# An antibody Fv against a universal stress protein from Intrasporangiaceae

Target sequence: MIITSPSPPQTPSVRPVAPPEVVAGIVNDGSAAVVAQAAVRLARELGGRVRFVQVLPDGLDDHERADAEAATFGAALRALHGRPRVQATFEAPPGDARELLVRRSRLAMALVVGQDKPGEGAQHGVAAYCQANSGCRVLVVPAPDGR

Starting Fv, numbered sequentially along each chain: VH: DVQLQESGPSLVKPSQTLSLTCSVTGDSITGTDWSWIRKFPGNRLEYMGYVSAVGGTVYNPSLKSRISITRDTSKNQYYLDLNSVTTEDTATYYCANWFGFYWGQGTLVTVSA VL: DIVLTQSPATLSVTPGNSVSLSCRASQSVRINLHWYQQKSHESPRLLIKAASTLNSGIPSRFSGSGSGTDFTLSINSVETEDFGMYFCQQLLSQPWTFGGGTKLEIK

The predicted pose of the binder on its target:
Amino acid sequence: MIITSPSPPQTPSVRPVAPPEVVAGIVNDGSAAVVAQAAVRLARELGGRVRFVQVLPDGLDDHERADAEAATFGAALRALHGRPRVQATFEAPPGDARELLVRRSRLAMALVVGQDKPGEGAQHGVAAYCQANSGCRVLVVPAPDGR
Amino acid sequence: DVQLQESGPSLVKPSQTLSLTCSVTGDSITGTDWSWIRKFPGNRLEYMGYVSAVGGTVYNPSLKSRISITRDTSKNQYYLDLNSVTTEDTATYYCANWFGFYWGQGTLVTVSA
Amino acid sequence: DIVLTQSPATLSVTPGNSVSLSCRASQSVRINLHWYQQKSHESPRLLIKAASTLNSGIPSRFSGSGSGTDFTLSINSVETEDFGMYFCQQLLSQPWTFGGGTKLEIK
Repeated sequence: MIITSPSPPQTPSVRPVAPPEVVAGIVNDGSAAVVAQAAVRLARELGGRVRFVQVLPDGLDDHERADAEAATFGAALRALHGRPRVQATFEAPPGDARELLVRRSRLAMALVVGQDKPGEGAQHGVAAYCQANSGCRVLVVPAPDGR
Repeated sequence: DVQLQESGPSLVKPSQTLSLTCSVTGDSITGTDWSWIRKFPGNRLEYMGYVSAVGGTVYNPSLKSRISITRDTSKNQYYLDLNSVTTEDTATYYCANWFGFYWGQGTLVTVSA
Repeated sequence: DIVLTQSPATLSVTPGNSVSLSCRASQSVRINLHWYQQKSHESPRLLIKAASTLNSGIPSRFSGSGSGTDFTLSINSVETEDFGMYFCQQLLSQPWTFGGGTKLEIK
């Protein structure tokens, strides 16, 4: 005979499992808007949320870094405003953003990143790194007009 | 709204190449990944592979030596080629988007002498 | 490959009754699991995304639960239009795989 204790009733708004999450790596290299838009669209289709992770290119001085951060944050905000409301969080990590993207992917349904620039190769590009190491499906968003 | 439509022959002889087209309307095929899936007699579904938004491919290893998925972005179409078919490849073939939100109607392909 | 085992293979039900369908994964797929319905002569229809999220346009009598290896699709008060095949699909590890299906039929 199996005897089980009754669980207390849960409210209909409580979910025991984390909601589906889309992680987006956004870079101020001409791709931030299209990546952010793709991530928000996918999160809406999944009924989930977006985690934006800013990815800063190497070699920025303090002024360039501030401009890049403002641009990527602006692209994320515009993507959220121009579409059905989607919950989002924003991260500007210290250290290697590619490793953070991979860590976040282990709890996500999808990881969205921009296409690597020509010549970056498999070891150095964000998309290549994520495709090799991600814990979930990776959507690589093509560049809007440049190669 | 997004629509997918499979087209191609309904009968293929053993050892030939099965070739199908998926026509996509209502969305650009460069915006996400696009898949082929098949359903065998007896209701078993098999994920065959996909072509990515940037043109790369990922295939089910059970098919890797025989399968090719390609696309033509100017026609908004993507394609399945399955080489060296046998009667065991008889199935209904579906195109679908990456997460299975949209599916085509399916096309039955019979492999028979 | 991750194997998804669906049970029962066939479930006979009188309309109005409630049922639960099981999908068990051979290893954890976290919440990366979808549920589909396929009626005769139709394409698969996405019911539940990410284990528990109801797809847009799907009646609220459908619900999904579970994470890791054990997943359940529940249909509260089955209607005649609900008869057909039900499949789970994992999307965590390539190759992405489907369960063998549960046939829901009228008793």

All structures and binding effects described here were computed, not measured.

## Trial 1

VH T32V and VL L92Y changed two peripheral residues: Thr32 had grazed target Leu139, and Leu92 target Gly135. The variant came out far behind the starting template in the prediction. It had no reliable pose, so the contacts offer no explanation.

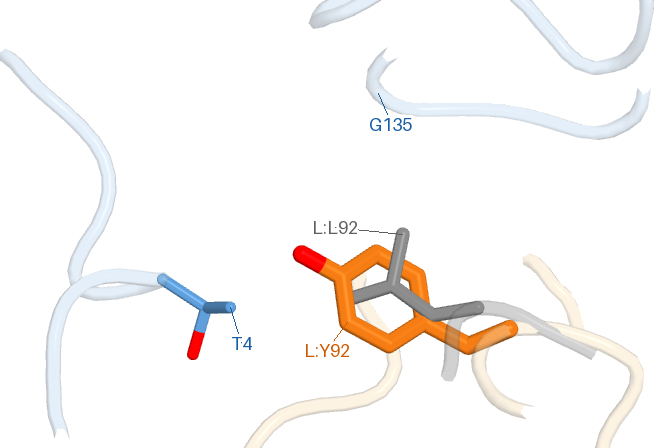
VL L92Y near target Thr4 and Gly135, with the old side chain gray, the new one orange and the target blue. Throughout, dashed lines are the polar contacts of just the one model drawn; the text goes by what most predictions agree on, which may be fewer bonds.

## Trial 2

VH F101W was combined with VL A50K/L92F. Phe101 had rested on target Glu45 and Leu46, Ala50 on Pro20 and Met109, and Leu92 lightly on Gly135. Predicted affinity fell sharply, and the complex could not be modelled with confidence. All three side chains grew, so crowding is one possibility.

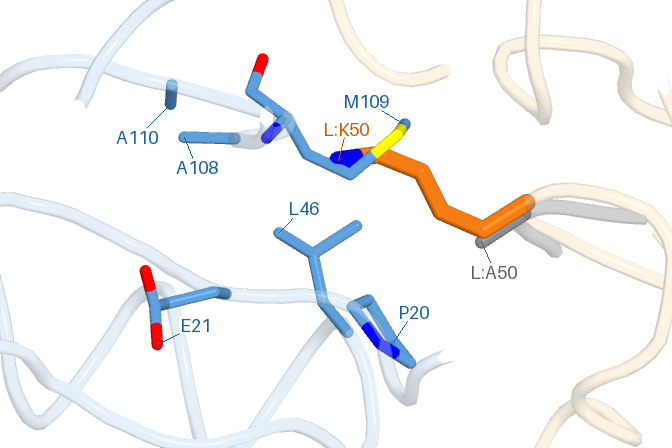
VL A50K, overlaid on the template's pose, near target Pro20, Leu46 and Met109.

## Trial 3

VH G31N and VL T53V replaced a glycine that brushed target Leu139 and a threonine that brushed Pro20, Leu46 and Gly47. The pair was predicted to improve binding and became the template. VL Val53 settled against Pro20, while VH Asn31 only grazed Arg41 and Leu139. Exchanging a hydroxyl for a methyl plausibly suits the proline ring, though neither mutation was tested alone.

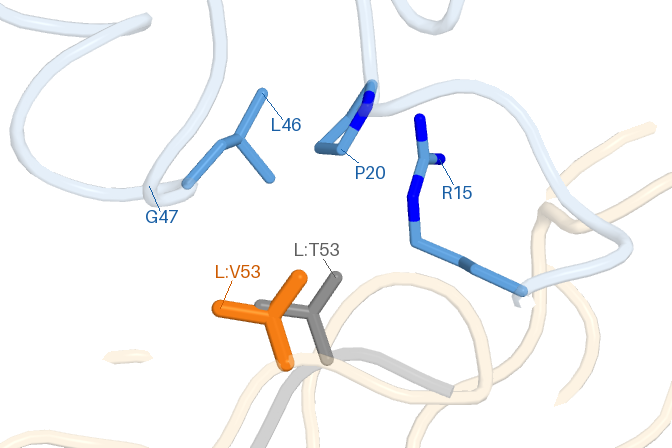
VL T53V beside target Pro20, Leu46 and Gly47.

## Trial 4

VH V54I/F99W came with VL W96L. Val54 had lain against target Gln115, Val140 and Pro142, Phe99 against Leu46 and Met109, and Trp96 against Arg137. This combination came out ahead in the prediction, and all three mutations were carried forward.

VH Ile54 kept the same partners, VH Trp99 additionally reached Leu42, Ala110 and Arg137, and VL Leu96 had no stable contact. VH Tyr50 and Tyr102 gained hydrogen bonds to Arg137 and Glu45, respectively, while VH Trp98 lost Leu42, Leu139 and its backbone bond to Arg137. The gain may reflect this wider rearrangement rather than any one side chain.

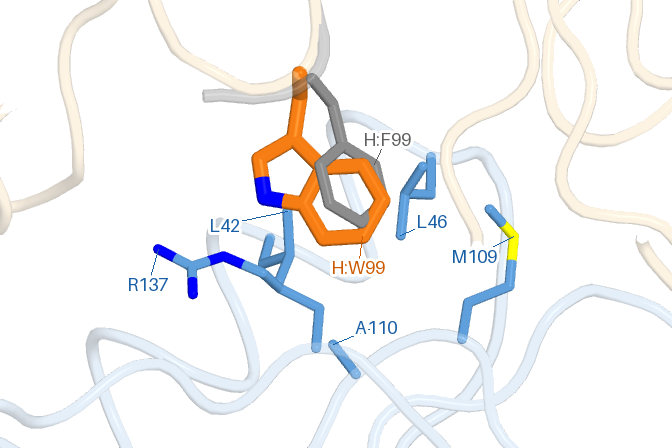
VH F99W among target Leu42, Leu46, Met109, Ala110 and Arg137.

## Trial 5

VL K49H altered a framework lysine that lay along target Glu45 and Leu46 and hydrogen-bonded to the Glu45 backbone. It was predicted to destabilize the complex severely. His49 bonded to the Leu46 backbone instead and left Glu45; VH Phe101 also lost Leu42, and VL Ile31 lost Pro20. Lysine's reach and positive charge probably suit the end of this helix better than a shorter, mostly neutral ring.

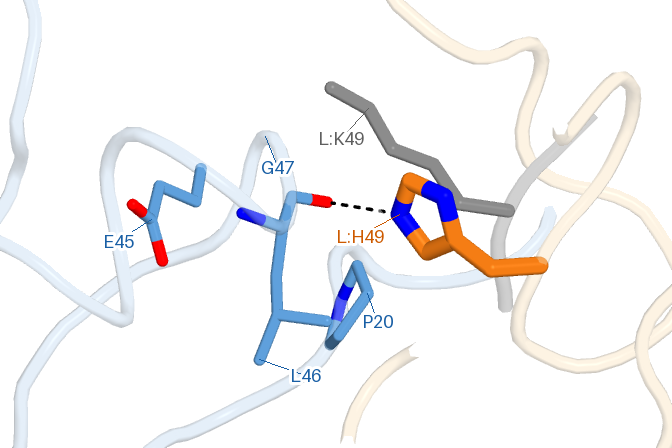
VL K49H near target Glu45, Leu46 and Gly47.

## Trial 6

In VH Y50F/I54P/F101A, the original residues had contacted three sites: Tyr50 bonded to target Arg137, Ile54 covered Gln115, Val140 and Pro142, and Phe101 covered Leu42, Glu45 and Leu46. Predicted affinity dropped steeply, with no dependable pose. Losing a hydroxyl, constraining CDR-H2 or removing an aromatic ring could each have contributed.

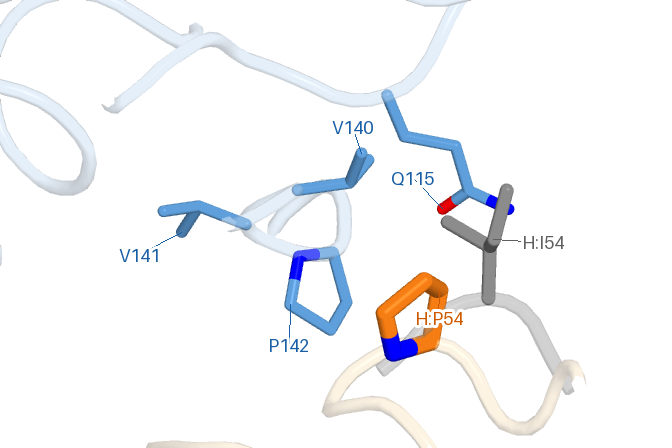
VH I54P beside target Gln115, Val140 and Pro142.

## Trial 7

VH I54D put a carboxylate where isoleucine had met target Gln115, Val140 and Pro142. It was predicted to impair binding. Asp54 retained only Val140, suggesting that this largely nonpolar patch rewards hydrocarbon and offers little compensation for stripping water from a charge.

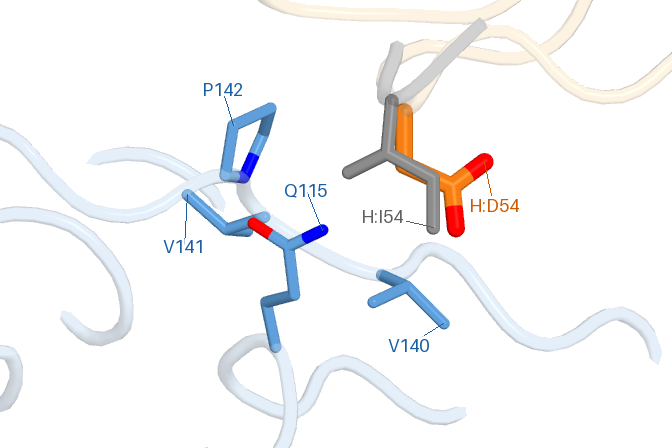
VH I54D facing target Gln115, Val140 and Pro142.

## Trial 8

VH Y102I and VL S52I replaced the tyrosine bonded to target Glu45 and a serine that just reached Val17. The prediction put this variant far behind. VL Ile52 nestled against Val17, but VH Ile102 made no lasting contact. The lost hydrogen bond is a plausible cause, although Ile52 may have had its own cost.

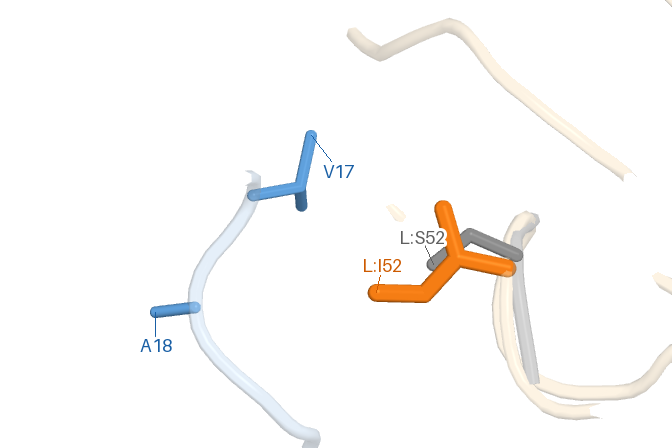
VL S52I beside target Val17 and Ala18.

## Trial 9

VH T30L/F101N was joined by VL K49M. Thr30 had skimmed target Pro142, while Phe101 and Lys49 both engaged the helix bearing Glu45 and Leu46. Predicted binding was greatly impaired, and no credible pose emerged. Removing both a ring and an amine may have undermined the grip on that helix.

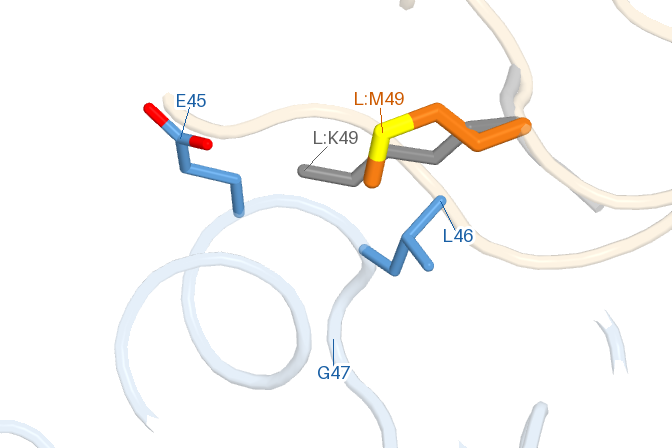
VL K49M, overlaid on the template's pose, near target Glu45, Leu46 and Gly47.

## Trial 10

VH W99L accompanied VL R30T/V53L. Trp99 had spanned target Leu42, Leu46, Met109, Ala110 and Arg137; Arg30 had bonded to the backbone of Arg106 and Gly135; Val53 had rested on Pro20. Together they were predicted to destabilize the complex greatly.

VH Leu99 held only the two leucines, and VL Thr30 scarcely reached Arg106. VH Tyr50 and Tyr102 lost their hydrogen bonds too. VL Leu53 added Gly47 and VH Trp98 regained contacts, but these apparently could not offset shortening two long side chains.

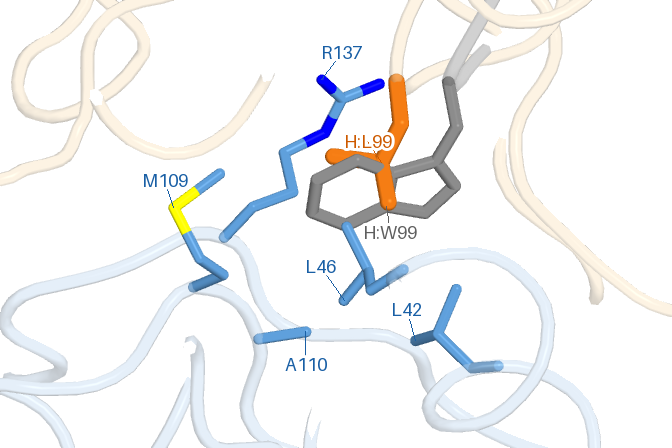
VH W99L among target Leu42, Leu46, Met109, Ala110 and Arg137.

## Trial 11

VH G56N/W99F and VL V53K changed a glycine with no steady partner, the tryptophan between target Leu42 and Arg137, and the valine on Pro20. Predicted affinity was essentially unchanged, so the template stayed. VH Phe99 kept all the tryptophan's partners except Met109, VL Lys53 still lay on Pro20, and VH Asn56 remained unengaged. Either aromatic ring therefore seems workable at VH 99, and VL 53 need not be strictly hydrophobic.

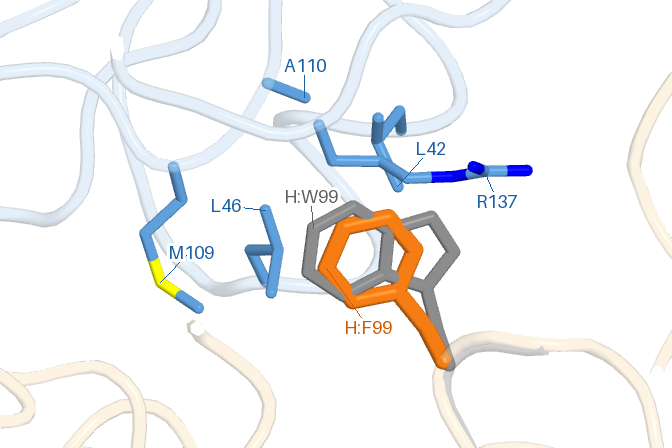
VH W99F among target Leu42, Leu46, Met109, Ala110 and Arg137.

## Trial 12

VH W98E replaced a CDR-H3 tryptophan that by now leaned only on target Arg137. Predicted affinity rose, and the variant became the template. Glu98 stayed against Arg137 and formed a salt bridge with it. The arginine gave up its salt bridge to VH Asp33 and its contacts with VH Tyr50, but gained VL Leu96, while VH Tyr102 settled onto Glu45. A well-placed charge probably served better than an underused ring.

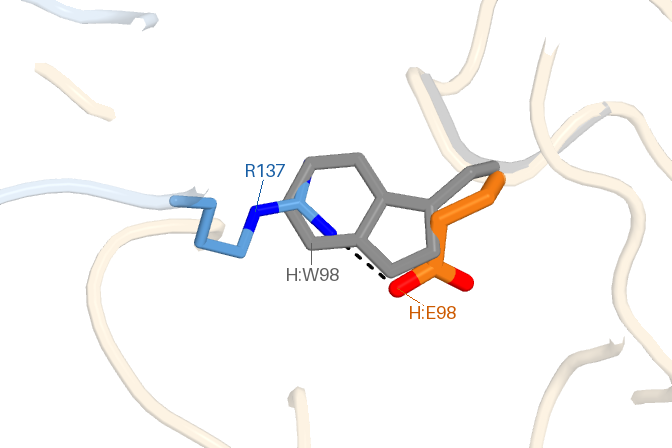
VH W98E beside target Arg137.

## Trial 13

VH T30S and VL L91D changed the threonine skimming target Pro142 and a leucine whose backbone bonded to Arg137. The variant came out behind in the prediction. VH Ser30 still grazed Pro142, and VL Asp91 kept the backbone bond and added a salt bridge, but VH Glu98 no longer packed against the arginine. The two carboxylates may have competed, though the serine's share is unknown.

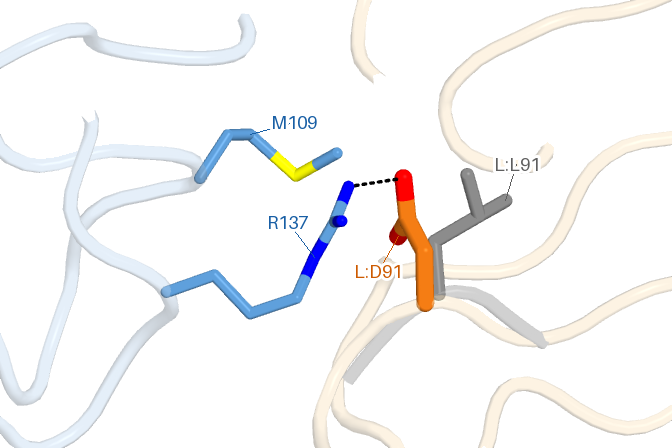
VL L91D near target Met109 and Arg137.

## Trial 14

VH Y102H exchanged the tyrosine that lay against target Glu45 and hydrogen-bonded to it. The prediction showed no appreciable change, and tyrosine was retained. His102 preserved the bond without the packing, suggesting that the hydrogen bond matters more here.

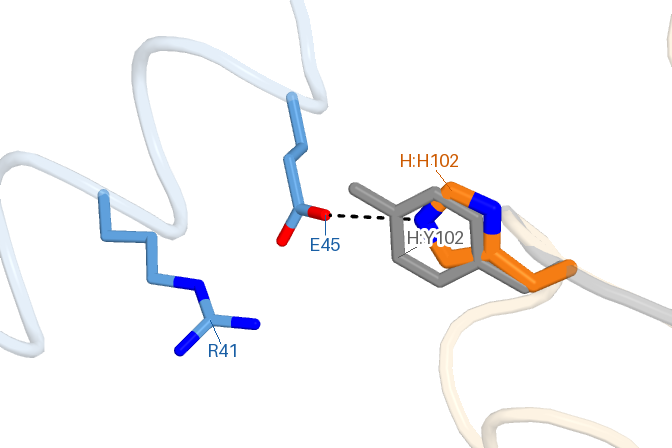
VH Y102H near target Arg41 and Glu45.

## What the predictions favor

The best design came from trial 12 and carried VH G31N/V54I/W98E/F99W and VL T53V/W96L. It came out far ahead of the start in the prediction, with a confidently modelled interface.

Final sequence: VH: DVQLQESGPSLVKPSQTLSLTCSVTGDSITNTDWSWIRKFPGNRLEYMGYVSAIGGTVYNPSLKSRISITRDTSKNQYYLDLNSVTTEDTATYYCANEWGFYWGQGTLVTVSA VL: DIVLTQSPATLSVTPGNSVSLSCRASQSVRINLHWYQQKSHESPRLLIKAASVLNSGIPSRFSGSGSGTDFTLSINSVETEDFGMYFCQQLLSQPLTFGGGTKLEIK

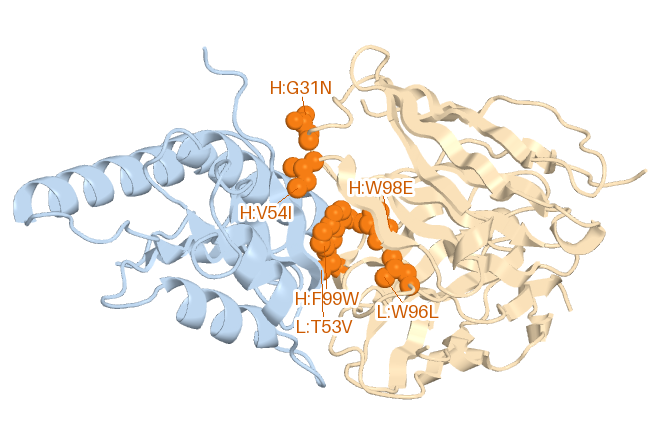
The final complex, with the target pale blue, the Fv pale orange and the mutated side chains as orange spheres.

The predictions favored aromatic rings at VH 99 and 101 over the nonpolar surface around target Leu42, Leu46 and Ala110, although VH 101 was never changed alone. Valine or isoleucine at VH 54 suited Val140 and Pro142, and target Pro20 accepted valine or lysine at VL 53.

Polar partners surrounded this core: glutamate at VH 98 for target Arg137, a hydrogen-bond donor at VH 102 for the Glu45 site, and lysine at VL 49 for the Glu45 backbone. The best design also kept VH Asp27 paired with target Arg41, and VL Arg30 reaching the backbone of Arg106, Ala108 and Gly135.

The predictions argued most directly against aspartate at VH 54 and histidine at VL 49. Combined mutations also cautioned against adding an acid at VL 91 alongside VH Glu98, shortening VH 99 and VL 30 together, or replacing VL Leu92 with an aromatic residue.